Scientist: This site on an alpha-carbonic anhydrase domain-containing protein from Ditrysia mixes greasy side chains with charged groups and exposed backbone. How does a helical minibinder cover the first while satisfying the rest?

The target is MENRIVNFNPMRVKPNKTVTDAEQISRLRPSQSPLAISLSRCPQWSSLDTLQFKGYWDNEVNGILLNNGSTAYFTFESEVRPILRGGPLIGEYVFEQMHFHWSVDDFSGCEHLLDGQGYAAECHFVHYNSKYESMEAAVGHPDGLAVVGFLLEAVDVPNPRFDRLVEGFERIKKSEHSVRVTSESLSWMDSDDLQEGNYVTYKGSLTTPPYTECVTWIIYEKPVHIGTEQLGLLRQLEGPDSIPIERNVRPTQRHPPGHSVIYVKQVKSKL

The starting binder is MTLREELFREASRLVRRARRSGDYELLERLFRLFFDAAGLDDDDPEDRADIRELLRIAERLEDDFDDEQRRR

Computed backbone of the complex, before any changes:
């Protein structure tokens, strides 16, 4: 059936400013996540402002790495939290936590698929919109969360930028075990690719229960390399039953009619 | 360049201006316009007409923003 913008003239033309555009836009629909995305079918956006990552890699900031029984889960201990802004985001989003998804092999561990390409793991940096008082309050709103995803490709050579993080994995093998770490555990993603790399963005959901549709997704196209043995330490983390967590990936979800993923081409800054 | 790409380019210029001025209401309207346009097919004549309407809306938003900037 025809996929159209509802007529703006008599009922939808420039409403008074007390009525939000979200309440009047009939075609904006979030999806469930994750998605299989065909990049060639995505509209491209090449003039959007750069994403800004503030405060993620200060070595003075302490954190906790926890095996929560489902994944390795990183949070800061500080009241001063990193901030994400720019790109497809309105306002500032406060970093809450980082966690991982993986599977039994090096090809089925990603939740999002780009052009059918499967990698060994996917890492999520979860943020909540600072206009809400907390993560708990934010999840009740369509603009509540922003999640940045990185695809992890297993390669033979260890990646030294993961060394601090994987040392932590060895200490949290048992469910509910935790270890104090620092923000150096996040340094593996600190690269020029954050400002220069392409990503896809769309309105979607949590990939764990209750699957709430409160997430603006940002998935970087270029995978980050991690050593096969380094990644293997994630597969040794145990669930509550003391059995290794071999898979914690949600299957890809169906695209609803009228829903789109935007392929953002960031412009490289020169000198 | 497709008609949708033209919309994205023109409206993105306004996004940068709105962000610099802190006009979050305008930003919300522009991003919803972008996501609506992303679901339209440039090869479908009715969808192309819808994209043209979105371009007119973006132009009107820019005119309103320009008028507001003059009053500051």
């Amino acid at each position: 059936m025809e996929n159209r913008i509802v007529n703006f003239n008599p009922m939808r033309v420039k409403p008074n400013k007390t009525v939000t555009d979200a309440e009047q836009i009939s075609r904006l629909r979030p999806s469930q996540s994750p998605l299989a995305i065909s990049l060639s079918r995505c509209p491209q956006w090449s003039s959007l402002d750069t994403l800004q990552f503030k405060g993620y890699w200060d070595n003075e900031v302490n954190g906790i790495l926890l095996n929560n029984g489902s994944t390795a889960y990183f949070t800061f201990e500080s009241e001063v939290r990193p901030i994400l802004r720019g790109g497809p985001l309105i306002g500032e989003y406060v970093f809450e936590q980082m966690h991982f998804h993986w599977s039994v092999d090096d090809f089925s561990g990603c939740e999002h698929l780009l052009d059918g390409q499967g990698y060994a793991a996917e890492c999520h940096f979860v943020h909540y919109n600072s206009k809400y008082e907390s993560m708990e309050a934010a999840v009740g709103h369509p603009d509540g969360l922003a999640v940045v995803g990185f695809l992890l490709e297993a390669v033979d050579v260890p990646n030294p930028r993961f060394d601090r993080l994987v040392e932590g994995f060895e200490r949290i093998k048992k469910s509910e075990h935790s270890v104090r770490v620092t923000s150096e555990s996040l340094s593996w993603m600190d690269s020029d690719d954050l400002q220069e790399g392409n990503y896809v963005t769309y309105k979607g959901s949590l990939t764990t229960p209750p699957y709430t549709e409160c997430v603006t997704w940002i998935i970087y196209e270029k995978p980050v390399h991690i050593g096969t043995e380094q990644l293997g330490l994630l597969r040794q983390l145990e669930g509550p039953d003391s059995i290794p967590i071999e898979r914690n990936v949600r299957p890809t979800q169906r695209h609803p009619p009228g829903h789109s993923v935007i392929y953002v081409k960031q412009v490289k800054s020169k000198l | 360049m497709t008609l949708r790409e033209e919309l994205f380019r023109e409206a993105s210029r306004l996004v940068r201006r709105a962000r610099r001025s802190g006009d979050y209401e305008l930003l919300e309207r522009l991003f919803r316009l972008f996501f609506d346009a992303a679901g339209l097919d440039d090869d479908d004549p009715e969808d192309r007409a819808d994209i043209r309407e979105l371009l007119r809306i973006a132009e009107r938003l820019e005119d309103d923003f320009d008028d507001e900037q003059r009053r500051r």

Colleague: We can follow it edit by edit, though every structure and outcome here is a computed guess, not a measurement.

Scientist: The first round makes R9D and F34A. In the binder's first helix, Arg9 grazes target Ser47; in the second, Phe34 rests on target Trp45.

Colleague: Predicted binding is greatly improved, and both edits carry forward. The binder shifts: Asp9 hydrogen-bonds to Ser47, Ala34 still touches Trp45, and binder Phe8 gains a backbone hydrogen bond to that tryptophan. The smaller alanine may allow closer seating, but the edits share the credit.

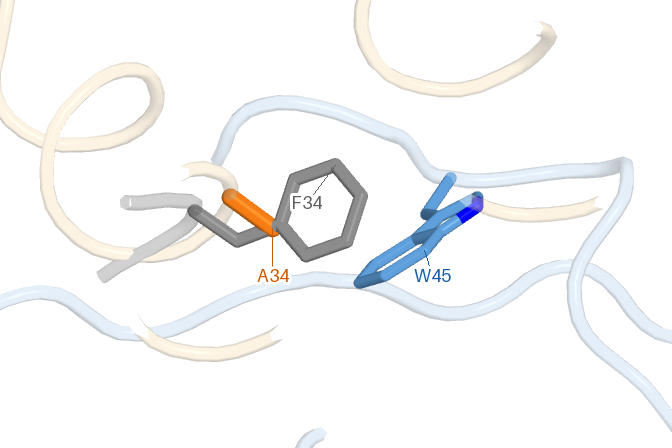
F34A beside target Trp45, with the old side chain gray, the new one orange and target residues blue. Each close-up shows one of several predicted models, with close polar atoms joined by dashes; only those that persist from model to model count as bonds in the text.

Scientist: What about A34L with L54I? Ala34 touches target Trp45, while Leu54, in the third helix, has no lasting contact.

Colleague: That ranks far lower. Leu34 still meets Trp45, but binder Phe8 loses its backbone bond and binder Ala38 leaves target Pro43. Extra bulk probably displaces the helices.

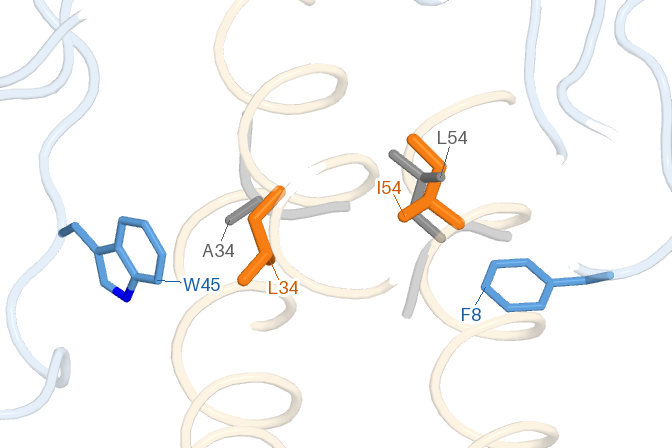
A34L and L54I, with target Phe8 and Trp45.

Scientist: And F8W with A34V? Phe8 lies against target Pro43, Gln44 and Trp45, and Ala34 against Trp45.

Colleague: The predicted effect is strongly negative. Trp8 adds target Ile262 but loses the backbone bond, Val34 stays on Trp45, and binder Ala38 again leaves Pro43. Either enlargement could crowd this patch.

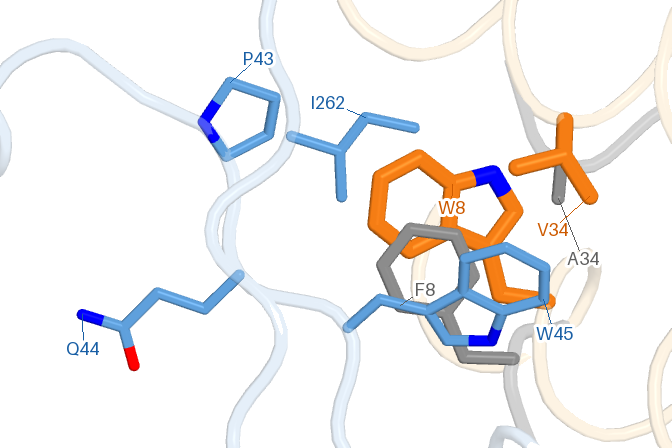
F8W and A34V among target Pro43, Gln44, Trp45 and Ile262.

Scientist: Next come R32A and D64R. Arg32, in the second helix, leans on target Ile25; Asp64, in the third, has no steady partner.

Colleague: Predicted binding is essentially unchanged, so neither is kept. Neither new residue holds a target contact, which suggests the arginine's touch on Ile25 is dispensable.

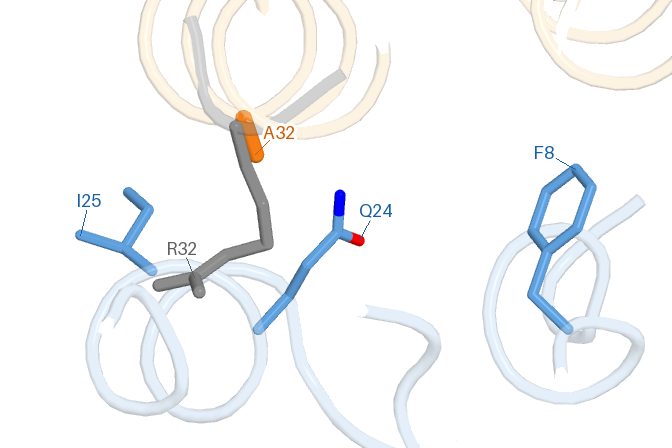
R32A near target Gln24 and Ile25.

Scientist: Now R16L, E28K and D50N. Arg16 forms a salt bridge with target Asp49 and a hydrogen bond to the Ser47 backbone. Glu28 skims target Ile90, and Asp50 has no regular contact.

Colleague: The variant underperforms in silico. Lys28 rests on Ile90 and Asn50 on target Ile25, while Leu16 merely touches Asp49. Leucine offers neither charge nor a side-chain hydrogen bond, a likely cost beside a carboxylate.

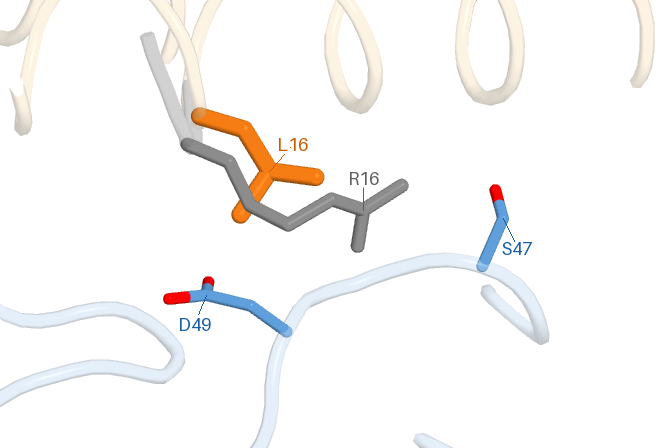
R16L beside target Ser47 and Asp49.

Scientist: How do D36F and A38V fare? Late in the second helix, Asp36 brushes target Leu28, and Ala38 sits against target Pro43 and Ile262.

Colleague: They are expected to hurt badly. Phe36 finds target Ile25 and Val38 adds Ser260, but binder Phe8 loses its backbone bond and binder Arg16 its salt bridge. The larger side chains seem to pull the first helix out of position.

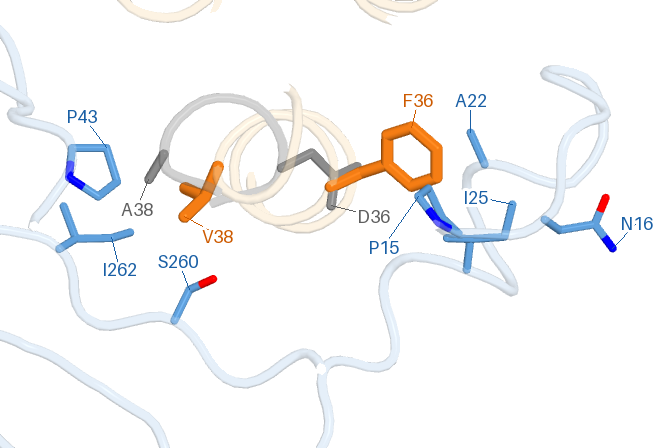
D36F and A38V, with target Ile25, Pro43, Ser260 and Ile262.

Scientist: Take R19S, E28F and F31H. Arg19 pairs with target Asp49 and hydrogen-bonds to the backbone of Gly87 and Leu89. Glu28 grazes target Ile90, and Phe31 nestles among target Trp45, Leu48, Pro88 and Ile90.

Colleague: Predicted binding is sharply reduced. No reliable placement emerges, so new contacts are unknown. Serine is presumably too short to replace arginine, and histidine too polar for that greasy pocket.

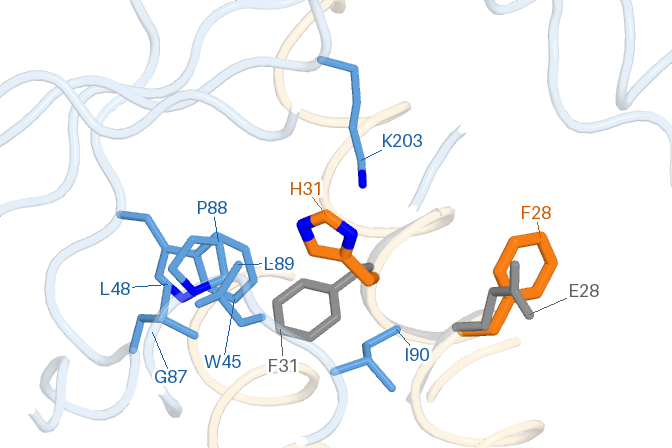
F31H and E28F overlaid on the earlier pose, with target Trp45, Leu48, Pro88 and Ile90.

Scientist: What of F31L and F35M? Phe31 occupies that pocket, while Phe35 touches target Ile262 and makes a backbone hydrogen bond to Ser260.

Colleague: The pair ranks far below the best design so far. Leu31 no longer reaches target Leu48, Met35 trades its partners for target Leu28, and several polar links from the first helix disappear. Hydrophobicity alone seems insufficient; the rings' shape may matter.

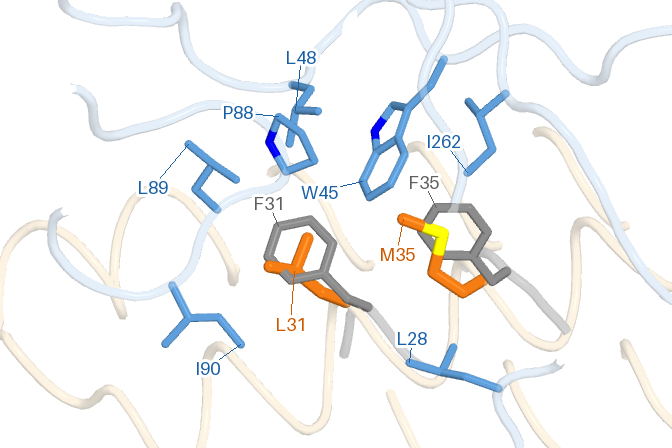
F31L and F35M, with target Leu28, Trp45, Leu48, Pro88, Ile90 and Ile262.

Scientist: Then L27E and L40A? Leu27, in the second helix, touches target Ile90, and Leu40, in a loop, has no stable contact.

Colleague: The ranking hardly moves, and both are left behind. Glu27 still meets Ile90, perhaps through its methylene groups, and Ala40 stays clear of the target.

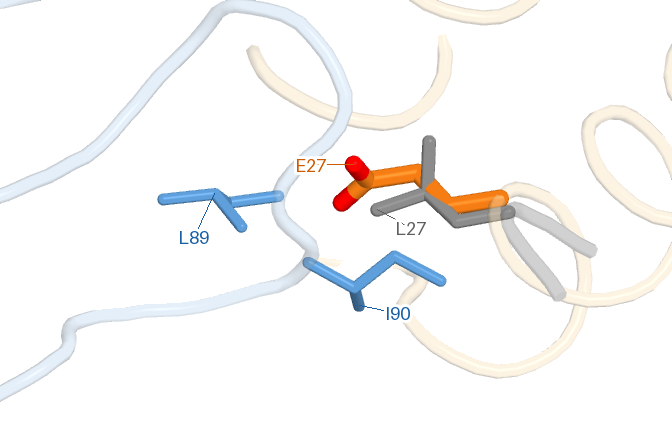
L27E beside target Leu89 and Ile90.

Scientist: Consider R19Q, F35Y and D64S. Arg19 links target Asp49 with the Gly87 and Leu89 backbone, Phe35 meets target Ser260 and Ile262, and Asp64 is unpartnered.

Colleague: The variant underperforms severely in silico. Tyr35 gains target Leu28, Tyr202 and Lys203 and hydrogen-bonds to Thr201. But Gln19 only skims Asp49 and Gly87, and binder Phe8 loses its backbone bond. Losing arginine's charge and reach plausibly outweighs those gains.

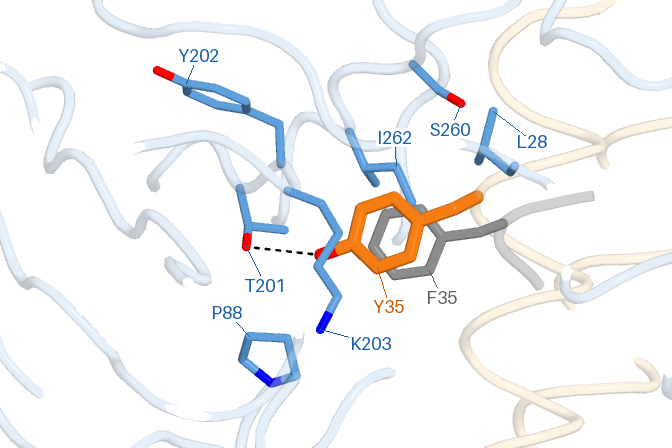
F35Y among target Leu28, Thr201, Tyr202, Lys203, Ser260 and Ile262.

Scientist: How about R32E and D50G? Arg32 rests on target Ile25, and Asp50 has no steady partner.

Colleague: The predicted effect is about neutral, so neither stays. Neither replacement keeps a target contact. Even a charge reversal seems tolerated at binder position 32.

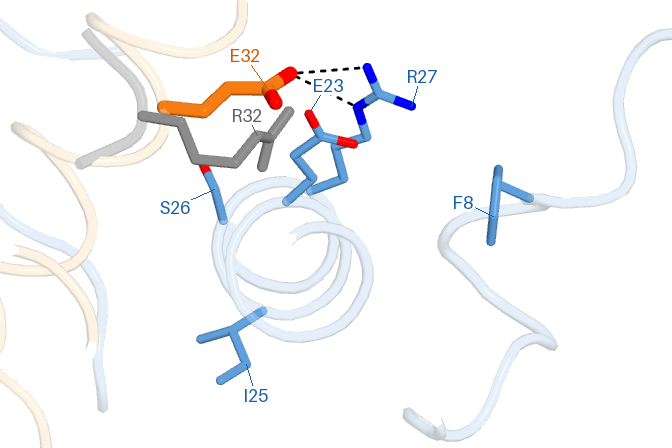
R32E near target Glu23, Ile25 and Arg27.

Scientist: Next are E28A, R29K and A38Q. Glu28 brushes target Ile90, Arg29 holds no contact, and Ala38 fits against target Pro43 and Ile262.

Colleague: This ranks much lower, with no trustworthy pose. A long, polar glutamine may not fit where alanine sits, though the other edits could contribute.

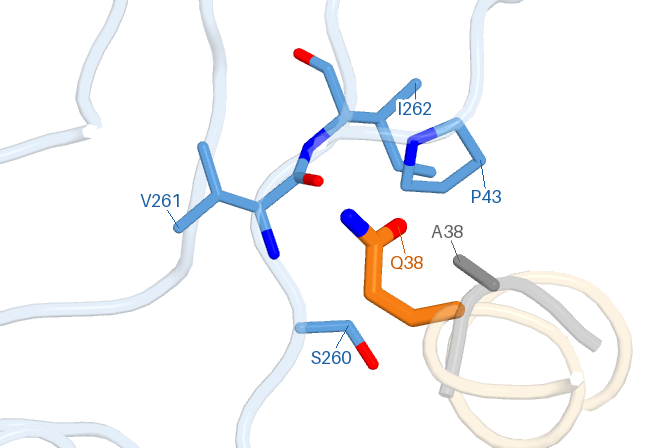
A38Q overlaid on the earlier pose, with target Pro43, Ser260 and Ile262.

Scientist: And R16L, R19I and F35Y? Both arginines engage target Asp49 and nearby backbone, while Phe35 meets target Ser260 and Ile262.

Colleague: The predicted effect is heavily negative, and the binder's placement is uncertain. Hydrophobic replacements probably leave those polar groups unsatisfied. Tyr35 again accompanies the loss of Arg19, so its own effect is unresolved.

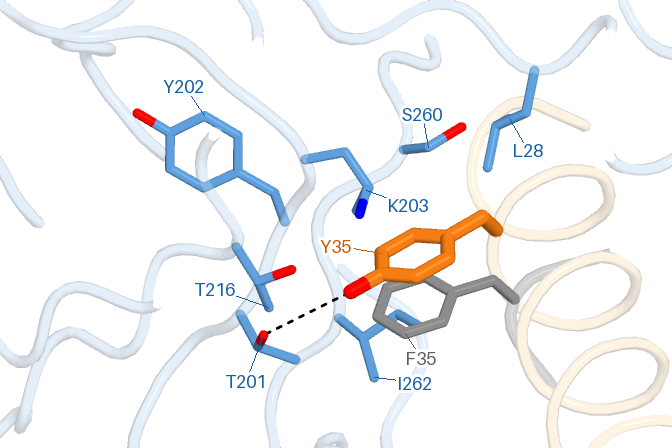
F35Y with target Leu28, Thr201, Tyr202, Lys203 and Ile262.

Scientist: What happens with L27M, D50T and D64V? Of the old residues, only Leu27 steadily touches the target, at Ile90.

Colleague: Predicted binding stays about level, and none is retained. Met27 keeps Ile90, while Thr50 and Val64 form no lasting contacts. These positions look permissive.

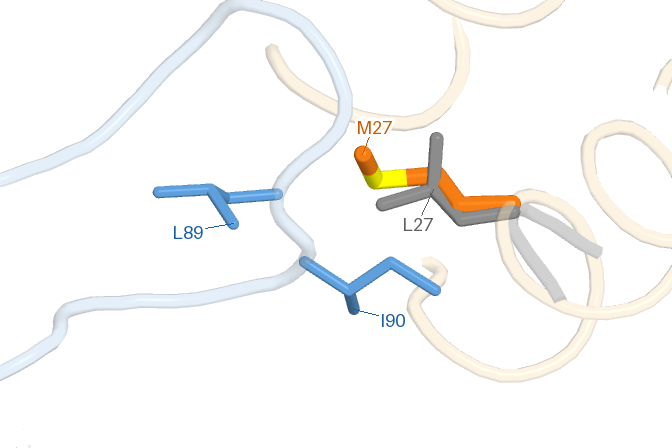
L27M beside target Leu89 and Ile90.

Scientist: Now F8Y, S12G and R32A. Phe8 lies on target Pro43, Gln44 and Trp45, Ser12 hydrogen-bonds to target Trp45 and Ser47, and Arg32 touches target Ile25.

Colleague: This outperforms the best design so far in silico, and all the edits are kept. Tyr8 makes backbone hydrogen bonds to Trp45 and Ser47, Gly12 only grazes the target, and Ala32 touches Ile25. Binder Val15 gains target Leu48, although binder Asp9 loses its hydrogen bond and Arg16 its salt bridge. Glycine may let the helix settle closer. R32A appeared in a neutral round, which points toward the other edits without separating them.

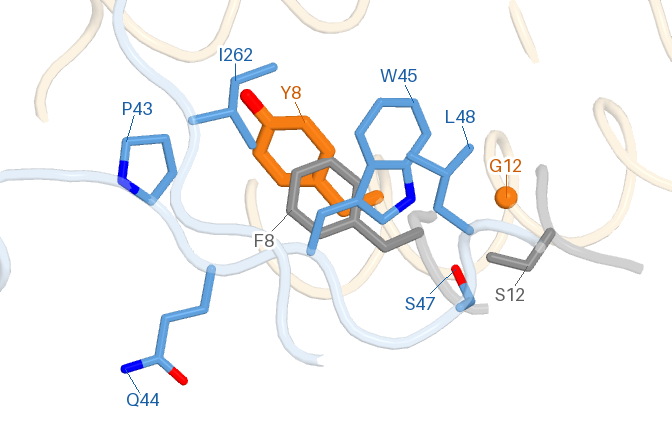
F8Y and S12G among target Pro43, Gln44, Trp45, Ser47 and Leu48.

Scientist: Which design is best overall?

Colleague: That one, carrying F8Y, R9D, S12G, R32A and F34A. It ranks far above the start, with a confidently predicted interface.

Its sequence is MTLREELYDEAGRLVRRARRSGDYELLERLFALAFDAAGLDDDDPEDRADIRELLRIAERLEDDFDDEQRRR

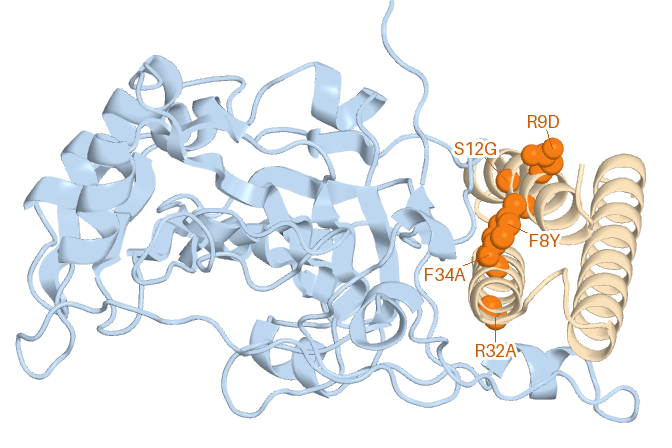
The final complex, target pale blue and binder pale orange, with side chains that differ from the start as orange spheres.

Scientist: So what does this target want from a binder?

Colleague: The predictions favor aromatic anchors with small neighbors. Binder Phe31 fills the pocket of target Trp45, Leu48, Pro88 and Ile90; binder Phe35 covers the patch around target Tyr202 and Ile262; and binder Tyr8 lies on target Pro43 and Trp45. Alanine is favored at binder positions 34 and 38, and glycine at 12 alongside Tyr8. Arginines at 16 and especially 19 suit target Asp49 and the nearby backbone. Binder positions 27, 32, 50 and 64 appear flexible in what they accept.

Since edits came in groups, the cautions are inferences too. The predictions favor avoiding bulk at 34 and 38, uncharged replacements for those arginines, and loss of the phenyl rings at 31 and 35, even when new contacts appear elsewhere.